Student: The target is MutT, a NUDIX-family 8-oxo-dGTP pyrophosphatase from Alphaproteobacteria, with this sequence: MKQRKQVGAIAYQDDPAVGLRILLVTSRETGRWVIPKGWPMKAKRPHQAAEQEAFEEAGIEGRIAKKATGCYHYPKRLRSGEVIACRVKVFAMTVDRLAGTWPEALERRREWFTPEEAANAVQEPELAELLRSLQRLIETPKAS

The starting design is a 63-residue minibinder: QDFIDFLFDDEDLSIDQIIFKILLHLYKIYAQLYREKKGNLSDSDYEIFQFLKKLVNLYEDDD

Co-folded model of the target and the binder:
């Protein structure tokens, strides 16, 4: 099966009261919790495309890491009914602020989760593992 | 010209795939304008922007 490539952002903030928090968004059709993600852009590096998706889908403004934190896979259903395999390259992104108006505000909700809550909220096991491991991953960058 | 190169980069595209690439490209232009204007689009630009969002969604289920 041909694999299609996407990029995504795990947006996080270190809250003094509760520790690390992760921002998730709802999918447009079924309202399930996901990270902001989308297709790569030829004119942009993968981390830059992920930053743009984070703003478009969730109104996130912040700083995105150049190096991927990991990846996950999910089956994507197209409107035609075709199911394709998608591999999402994931970048960690610190949140500086949340915009009050953003491109997809009418279509999506956004909410803060602890890493464990976020991992329990998403459907993809590989993404859940990345979310649970986020603190370790941002504190101990992979050699690359 | 970069847009034209983008469209024909995958020479075996179906008509529907070409239409989707065009719609997605237009949506991203309007999404960037929306960001630059901090949401303050003219009424006509806002209508086009909302329409493009709906069209992209018709070609791709975001679930």
């Amino acid at each position: 099966m041909k694999q299609r490539k996407q990029v995504g952002a795990i947006a996080y903030q270190d809250d003094p009261a509760v520790g690390l928090r992760i921002l998730l968004v709802t999918s447009r059709e079924t309202g399930r919790w996901v990270i902001p993600k989308g297709w790569p852009m030829k004119a942009k590096r993968p981390h830059q495309a992920a930053e743009q998706e984070a703003f478009e889908e969730a109104g996130i403004e912040g700083r995105i890491a150049k190096k991927a934190t990991g990846c996950y896979h999910y089956p994507k259903r197209l409107r035609s009914g075709e199911v394709i395999a998608c591999r999402v390259k994931v970048f960690a992104m610190t949140v500086d602020r949340l915009a009050g108006t953003w491109p997809e505000a009418l279509e999506r909700r956004r909410e803060w989760f602890t890493p464990e809550e976020a991992a329990n909220a998403v459907q993809e096991p590989e993404l859940a593992e990345l979310l649970r491991s986020l603190q370790r991953l941002i504190e101990t960058p992979k050699a690359s | 010209q970069d847009f034209i190169d983008f469209l024909f980069d995958d020479e075996d595209l179906s008509i529907d795939q070409i239409i989707f690439k065009i719609l997605l490209h237009l949506y991203k232009i309007y999404a960037q304008l929306y960001r630059e204007k901090k949401g303050n689009l003219s009424d006509s630009d806002y209508e086009i922007f909302q329409f493009l969002k709906k069209l992209v969604n018709l070609y791709e289920d975001d679930d």

How does it sit?

Tutor: Every structure and binding change here is a computed prediction, not an observation. The binder's second helix lies across target Trp39, Glu53, Phe55, Glu56 and the Trp102–Glu104 loop. Its first helix touches target Lys42, its third runs from Pro103 toward Arg28, and its acidic tail meets several of the target's basic residues.

Student: Binder Lys38 grazes target Thr101, Lys53 bonds to Glu107 and the Pro103 backbone, and Asp61 lies against Glu29 and bonds to Lys76. Does p.Lys38Ser/p.Lys53Tyr/p.Asp61Trp bind more tightly than the start?

Tutor: No, predicted binding is weaker. Ser38 has no lasting contact, Tyr53 rests on target Glu104 and Glu107, and Trp61 on Glu29, Arg77 and Leu78. The new packing may not repay Lys53's lost bonds, though no mutation is isolated.

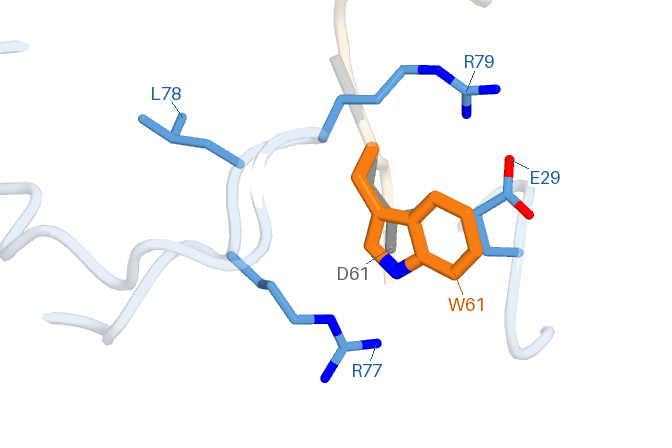
Binder p.Asp61Trp near target Glu29, Arg77, Leu78 and Arg79, with the old side chain gray, the new orange and target residues blue. Only one of the repeated predictions is pictured each time, with dashes for its possible hydrogen bonds; the description keeps to bonds found in a majority of the models.

Student: Binder Ala31 sits against target Glu56 and Pro103, while Tyr46 brushes Leu106. Does p.Ala31Arg/p.Tyr46His gain or lose affinity?

Tutor: It loses a great deal of predicted affinity, and no reliable pose emerges. Arginine may be too large for alanine's space, but His46 could contribute.

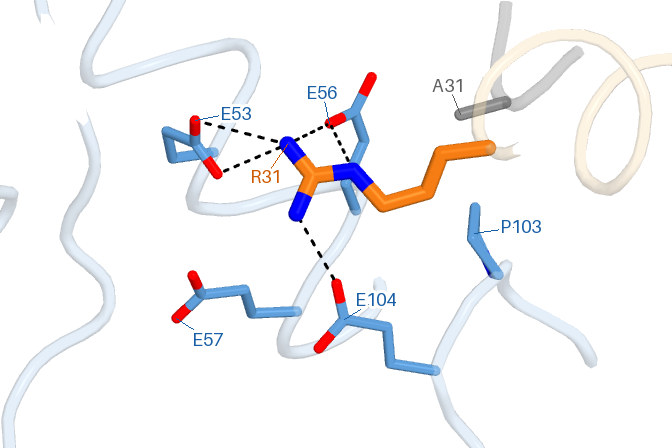
Binder p.Ala31Arg near target Glu56, Pro103 and Glu104.

Student: Binder Ile15, in the second helix, has no stable target contact. Is p.Ile15Pro enhancing, neutral or detrimental?

Tutor: Neutral, by prediction. Proline makes no contact either, and is probably tolerated because it sits near the helix's beginning.

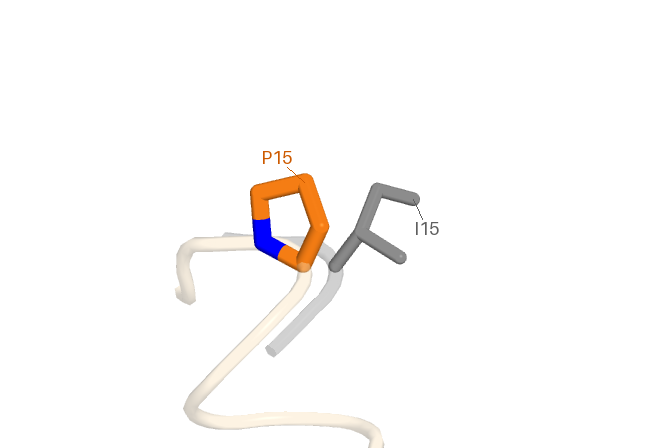
Binder p.Ile15Pro, with no target residue close enough to draw.

Student: Binder Phe6 touches target Lys42, Glu60 bonds to Trp39 and Lys76, and Asp61 still neighbors Glu29. Which way does p.Phe6Trp/p.Glu60Gly/p.Asp61Gly shift affinity?

Tutor: Upward in the model, making this the running best. Trp6 keeps the Lys42 contact, Gly60 bonds to Lys76 through its backbone, and Gly61 only skims the target. Binder Asp62 gains hydrogen bonds to target Ser27 and Glu29's backbone, though salt bridges are lost elsewhere. Less repulsion from Glu29 and a more flexible tail may help, but credit cannot be divided.

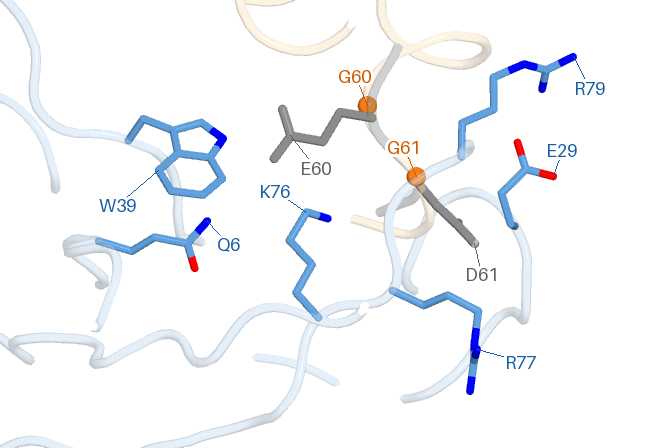
Binder p.Glu60Gly/p.Asp61Gly near target Glu29, Trp39 and Lys76.

Student: Binder Phe20 and Leu24 lean on target Trp39, and Tyr27 hydrogen-bonds to Glu104. Is p.Phe20Lys/p.Leu24Tyr/p.Tyr27Thr tighter, looser or the same?

Tutor: Much looser, the model says. Tyr24 bonds to target Glu53 and the Trp39 backbone, but Lys20 and Thr27 lose touch. Giving up two aromatic contacts probably outweighs that gain.

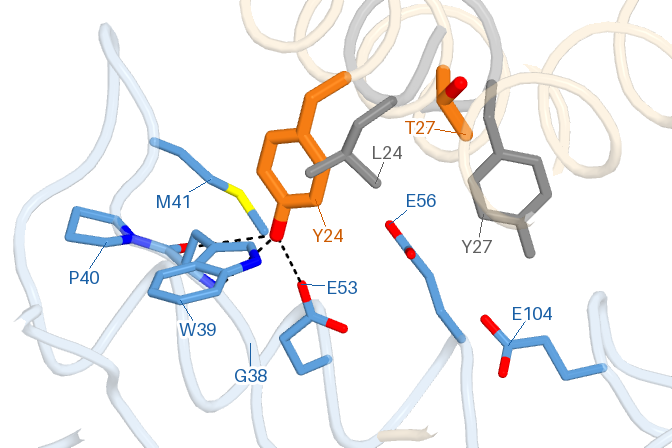
Binder p.Leu24Tyr/p.Tyr27Thr near target Trp39, Glu53 and Glu104.

Student: Binder Tyr27 meets target Glu104, and Asp63 now bonds to Lys76 and Arg108. Is p.Tyr27Leu/p.Asp63Gly likely to hurt?

Tutor: Yes, it is predicted to hurt badly, leaving the pose uncertain. Leucine cannot supply tyrosine's hydrogen bond, nor glycine aspartate's side-chain charge, so either could be responsible.

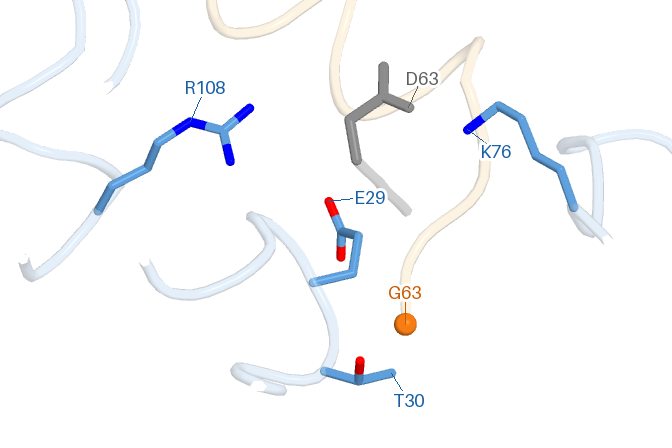
Binder p.Asp63Gly, overlaid on the earlier pose, near target Lys76 and Arg108.

Student: Binder Phe20, Tyr27 and Ala31 contact target Trp39, Glu104 and Glu56/Pro103, respectively. Does p.Phe20Ser/p.Tyr27Leu/p.Ala31Gly bind more tightly than the running best?

Tutor: No, computed binding is far weaker, with no dependable placement. All three shrink the second helix's contact face, and glycine may also loosen the helix.

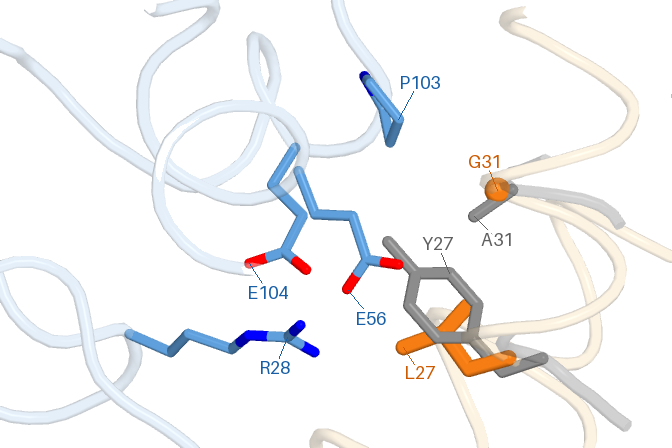
Binder p.Tyr27Leu/p.Ala31Gly, overlaid on the earlier pose, near target Glu56, Pro103 and Glu104.

Student: Binder Leu24 touches target Trp39, Tyr59 grazes Arg79, and Asp63 pairs with Lys76. Does p.Leu24Gly/p.Tyr59Gln/p.Asp63Val gain or lose affinity?

Tutor: Predicted affinity falls sharply, and the binder finds no convincing position. Plausibly, glycine leaves a gap beside target Trp39 while valine forfeits a salt bridge.

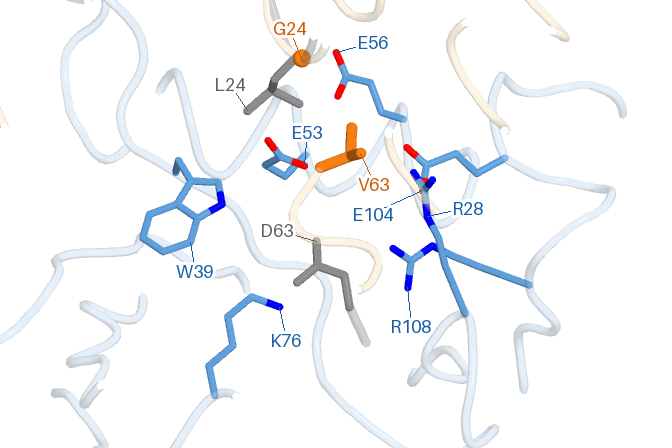
Binder p.Leu24Gly/p.Asp63Val, overlaid on the earlier pose, near target Trp39, Lys76 and Arg108.

Student: Binder Arg35 lies against target Phe55. How would you classify p.Arg35Lys?

Tutor: As neutral in the model. Lysine rests on the same ring, and its long, positively charged chain seems an adequate substitute. Arg35 stays.

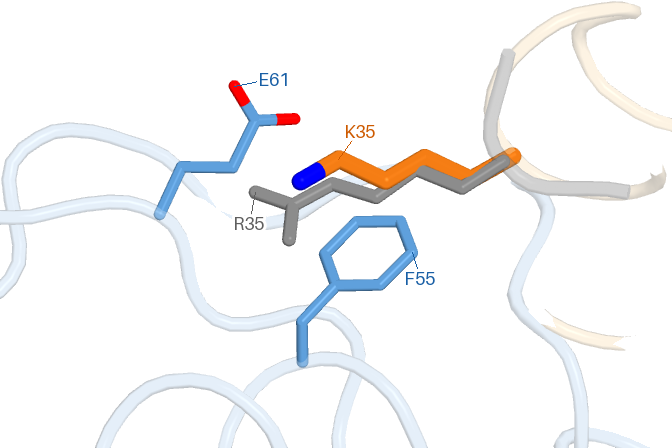
Binder p.Arg35Lys near target Phe55 and Glu61.

Student: From that same contact with Phe55, which way does p.Arg35Leu shift affinity?

Tutor: Steeply downward, by prediction, although leucine touches both target Phe55 and Pro103. The contacts don't explain this. Since lysine is tolerated, positive charge or an unbranched chain may matter.

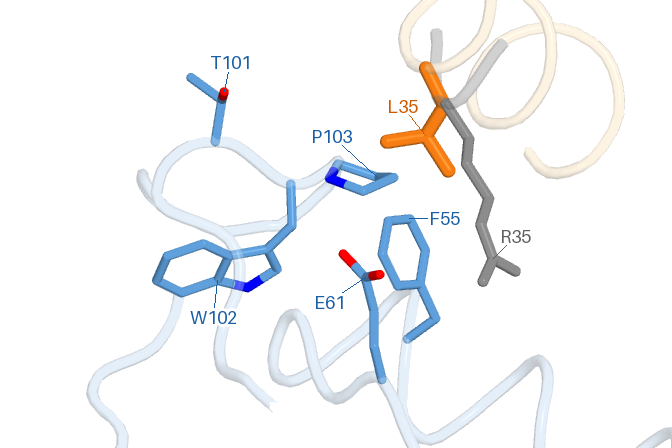
Binder p.Arg35Leu near target Phe55, Glu61 and Pro103.

Student: Binder Gly60 and Asp63 both bond to target Lys76, and Asp63 also to Arg108. What is the verdict on p.Gly60Glu/p.Asp63Gln?

Tutor: About the same predicted binding, so neither is kept. Glu60 forms salt bridges with target Arg28 and Lys76 and a hydrogen bond with Trp39, while Gln63 bonds to Lys37 and Arg108. One acid may simply stand in for the other.

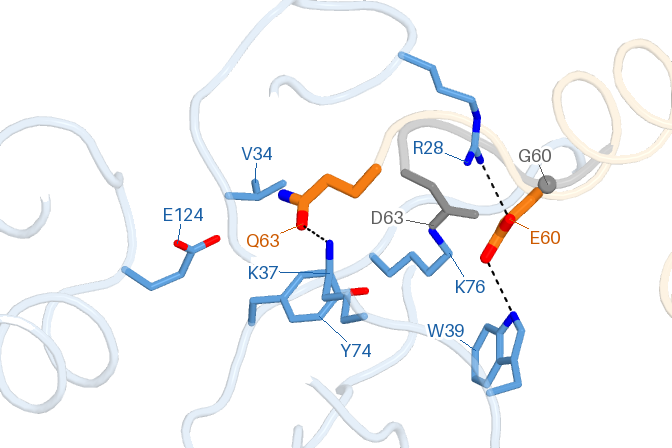
Binder p.Gly60Glu/p.Asp63Gln near target Arg28, Lys37, Trp39 and Lys76.

Student: Binder Lys53 holds target Glu107 and the Pro103 backbone, and Asp63 holds Lys76. Would p.Lys53Asp/p.Asp63Glu hurt the interaction?

Tutor: Yes, severely in the prediction, with no trustworthy pose. Glu63 keeps its charge, so the likelier cause is Asp53 facing the acidic target Glu107, though that isn't tested alone.

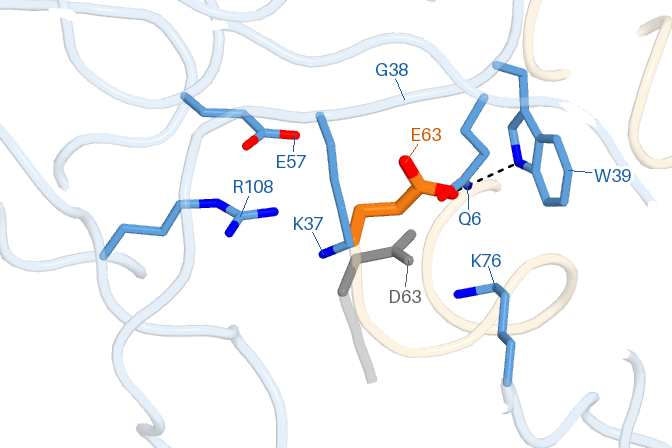
Binder p.Asp63Glu, overlaid on the earlier pose, near target Lys37, Lys76 and Arg108.

Student: Binder Asp10, in a loop, just reaches target Arg4, and Arg35 rests on Phe55. Does p.Asp10Trp/p.Arg35Leu bind more tightly than the running best?

Tutor: No, modelled binding is weaker. Trp10 settles against target Arg4 and Trp39, and Leu35 stays on Phe55. The drop is smaller than with p.Arg35Leu alone, so tryptophan's packing may partly compensate.

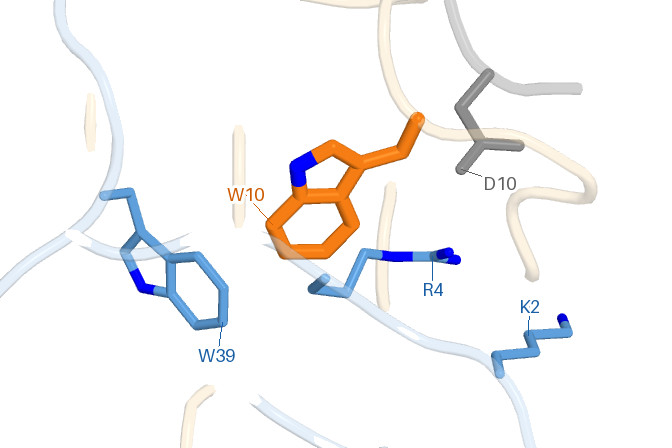
Binder p.Asp10Trp near target Lys2, Arg4 and Trp39.

Student: Binder Tyr34 lies on target Trp102 and Pro103. Does p.Tyr34Phe gain or lose affinity?

Tutor: It gains predicted affinity and becomes the running best. Phenylalanine keeps both contacts and adds target Thr101. The hydroxyl had no hydrogen bond to the target, so removing it probably lets the ring fit this largely nonpolar patch better.

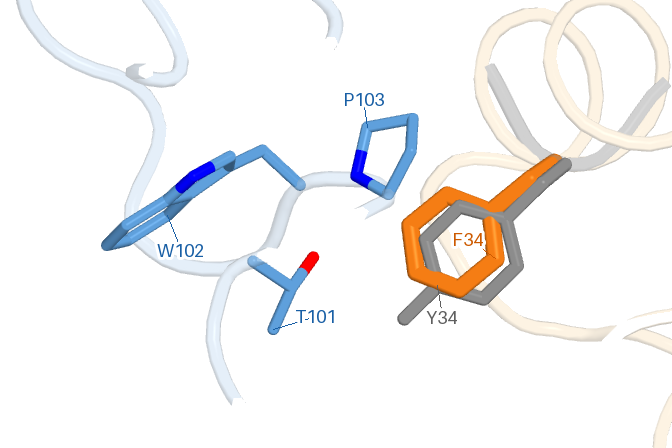
Binder p.Tyr34Phe near target Thr101, Trp102 and Pro103.

Student: Binder Lys28 touches target Met41 and forms salt bridges with Glu53 and Glu56, while Gln50 brushes Leu106. Is p.Lys28Leu/p.Gln50Asp enhancing, neutral or detrimental?

Tutor: Strongly detrimental in the model, and the pose becomes unreliable. Leucine cannot balance two glutamates, which is the likelier explanation, although Asp50 also adds negative charge.

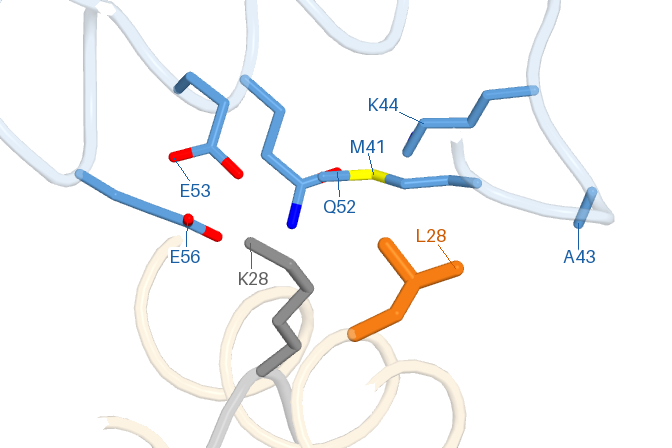
Binder p.Lys28Leu near target Met41, Glu53 and Glu56.

Student: Binder Arg35 contacts target Phe55, and Asn57 contacts Arg28. Which way does p.Arg35Lys/p.Asn57Val move affinity?

Tutor: Upward, by prediction, and both mutations join the running best. Each keeps its partner, while binder Asp63 shifts its salt bridge from target Lys76 to Arg108. Lys35 alone was neutral earlier, which points toward Val57, perhaps suiting the hydrocarbon part of Arg28's side chain.

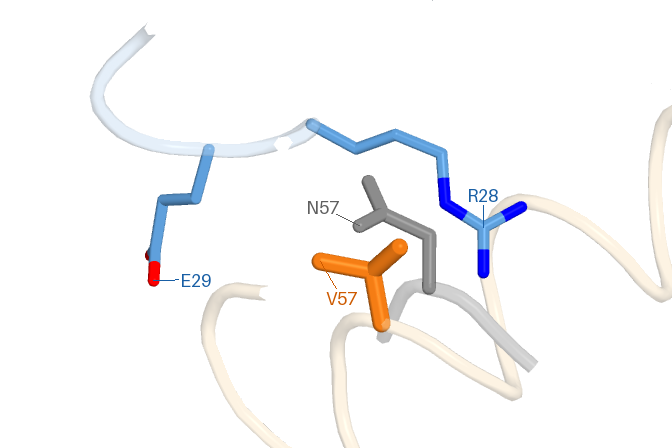
Binder p.Asn57Val near target Arg28 and Glu29.

Student: Binder His25, in the second helix, has no lasting target contact. Is p.His25Tyr tighter, looser or the same?

Tutor: The same, as computed, and it isn't kept. Tyrosine finds no steady partner either, which probably explains it.

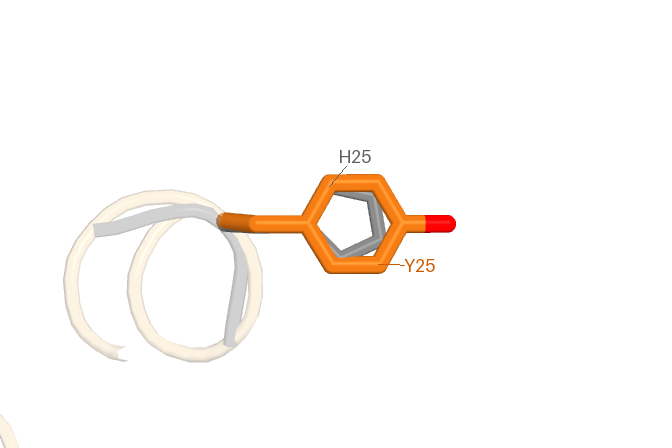
Binder p.His25Tyr, with no target residue close enough to draw.

Student: Binder Lys21, on that helix, also lacks a steady contact. Is p.Lys21Arg likely to hurt?

Tutor: No, predicted binding stays about level, and Lys21 remains. Arginine approaches the like-charged target Arg4, apparently at little cost.

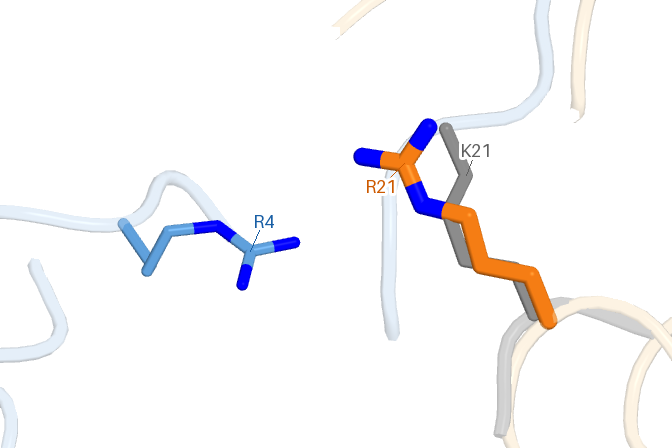
Binder p.Lys21Arg near target Arg4.

Student: Which design is best overall?

Tutor: The one carrying p.Phe6Trp/p.Tyr34Phe/p.Arg35Lys/p.Asn57Val/p.Glu60Gly/p.Asp61Gly, with a confidently modelled interface and far better predicted binding than the start: QDFIDWLFDDEDLSIDQIIFKILLHLYKIYAQLFKEKKGNLSDSDYEIFQFLKKLVVLYGGDD

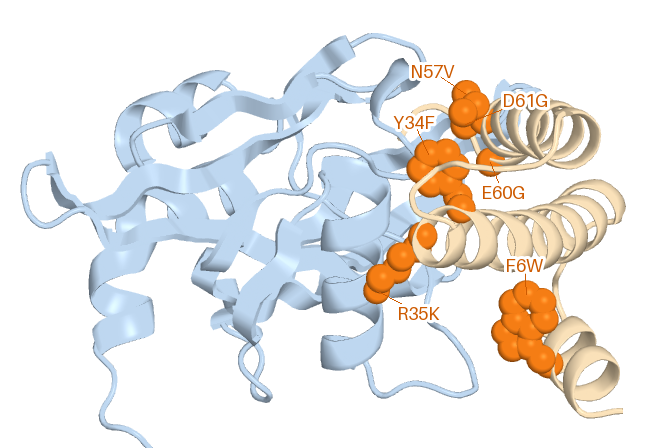
The final complex, with the target pale blue, the binder pale orange and side chains that differ from the start as orange spheres.

Student: So what does this target want from a binder?

Tutor: The predictions favor a second helix with hydrophobic Phe20 and Leu24 on target Trp39, Tyr27 bonding to Glu104, a small Ala31, and phenylalanine at 34 against Thr101–Pro103. They favor positive charge at binder 28 for target Glu53 and Glu56, at 53 for Glu107, and at 35 beside Phe55. The best design also has Trp6 on target Lys42, Val57 on Arg28, glycines at 60 and 61, and an acidic tip that bonds to Ser27, Thr30, Arg28 and Arg108.

They argue against leucine at 35, bulk at 31, stripping side chains from the second helix's contact face, and removing the charge at 28 or 53. Only the preferences at 34 and 35 rest on single mutations, so the others are less certain. The substitutions tried at 15, 21 and 25, away from the main contacts, make little predicted difference.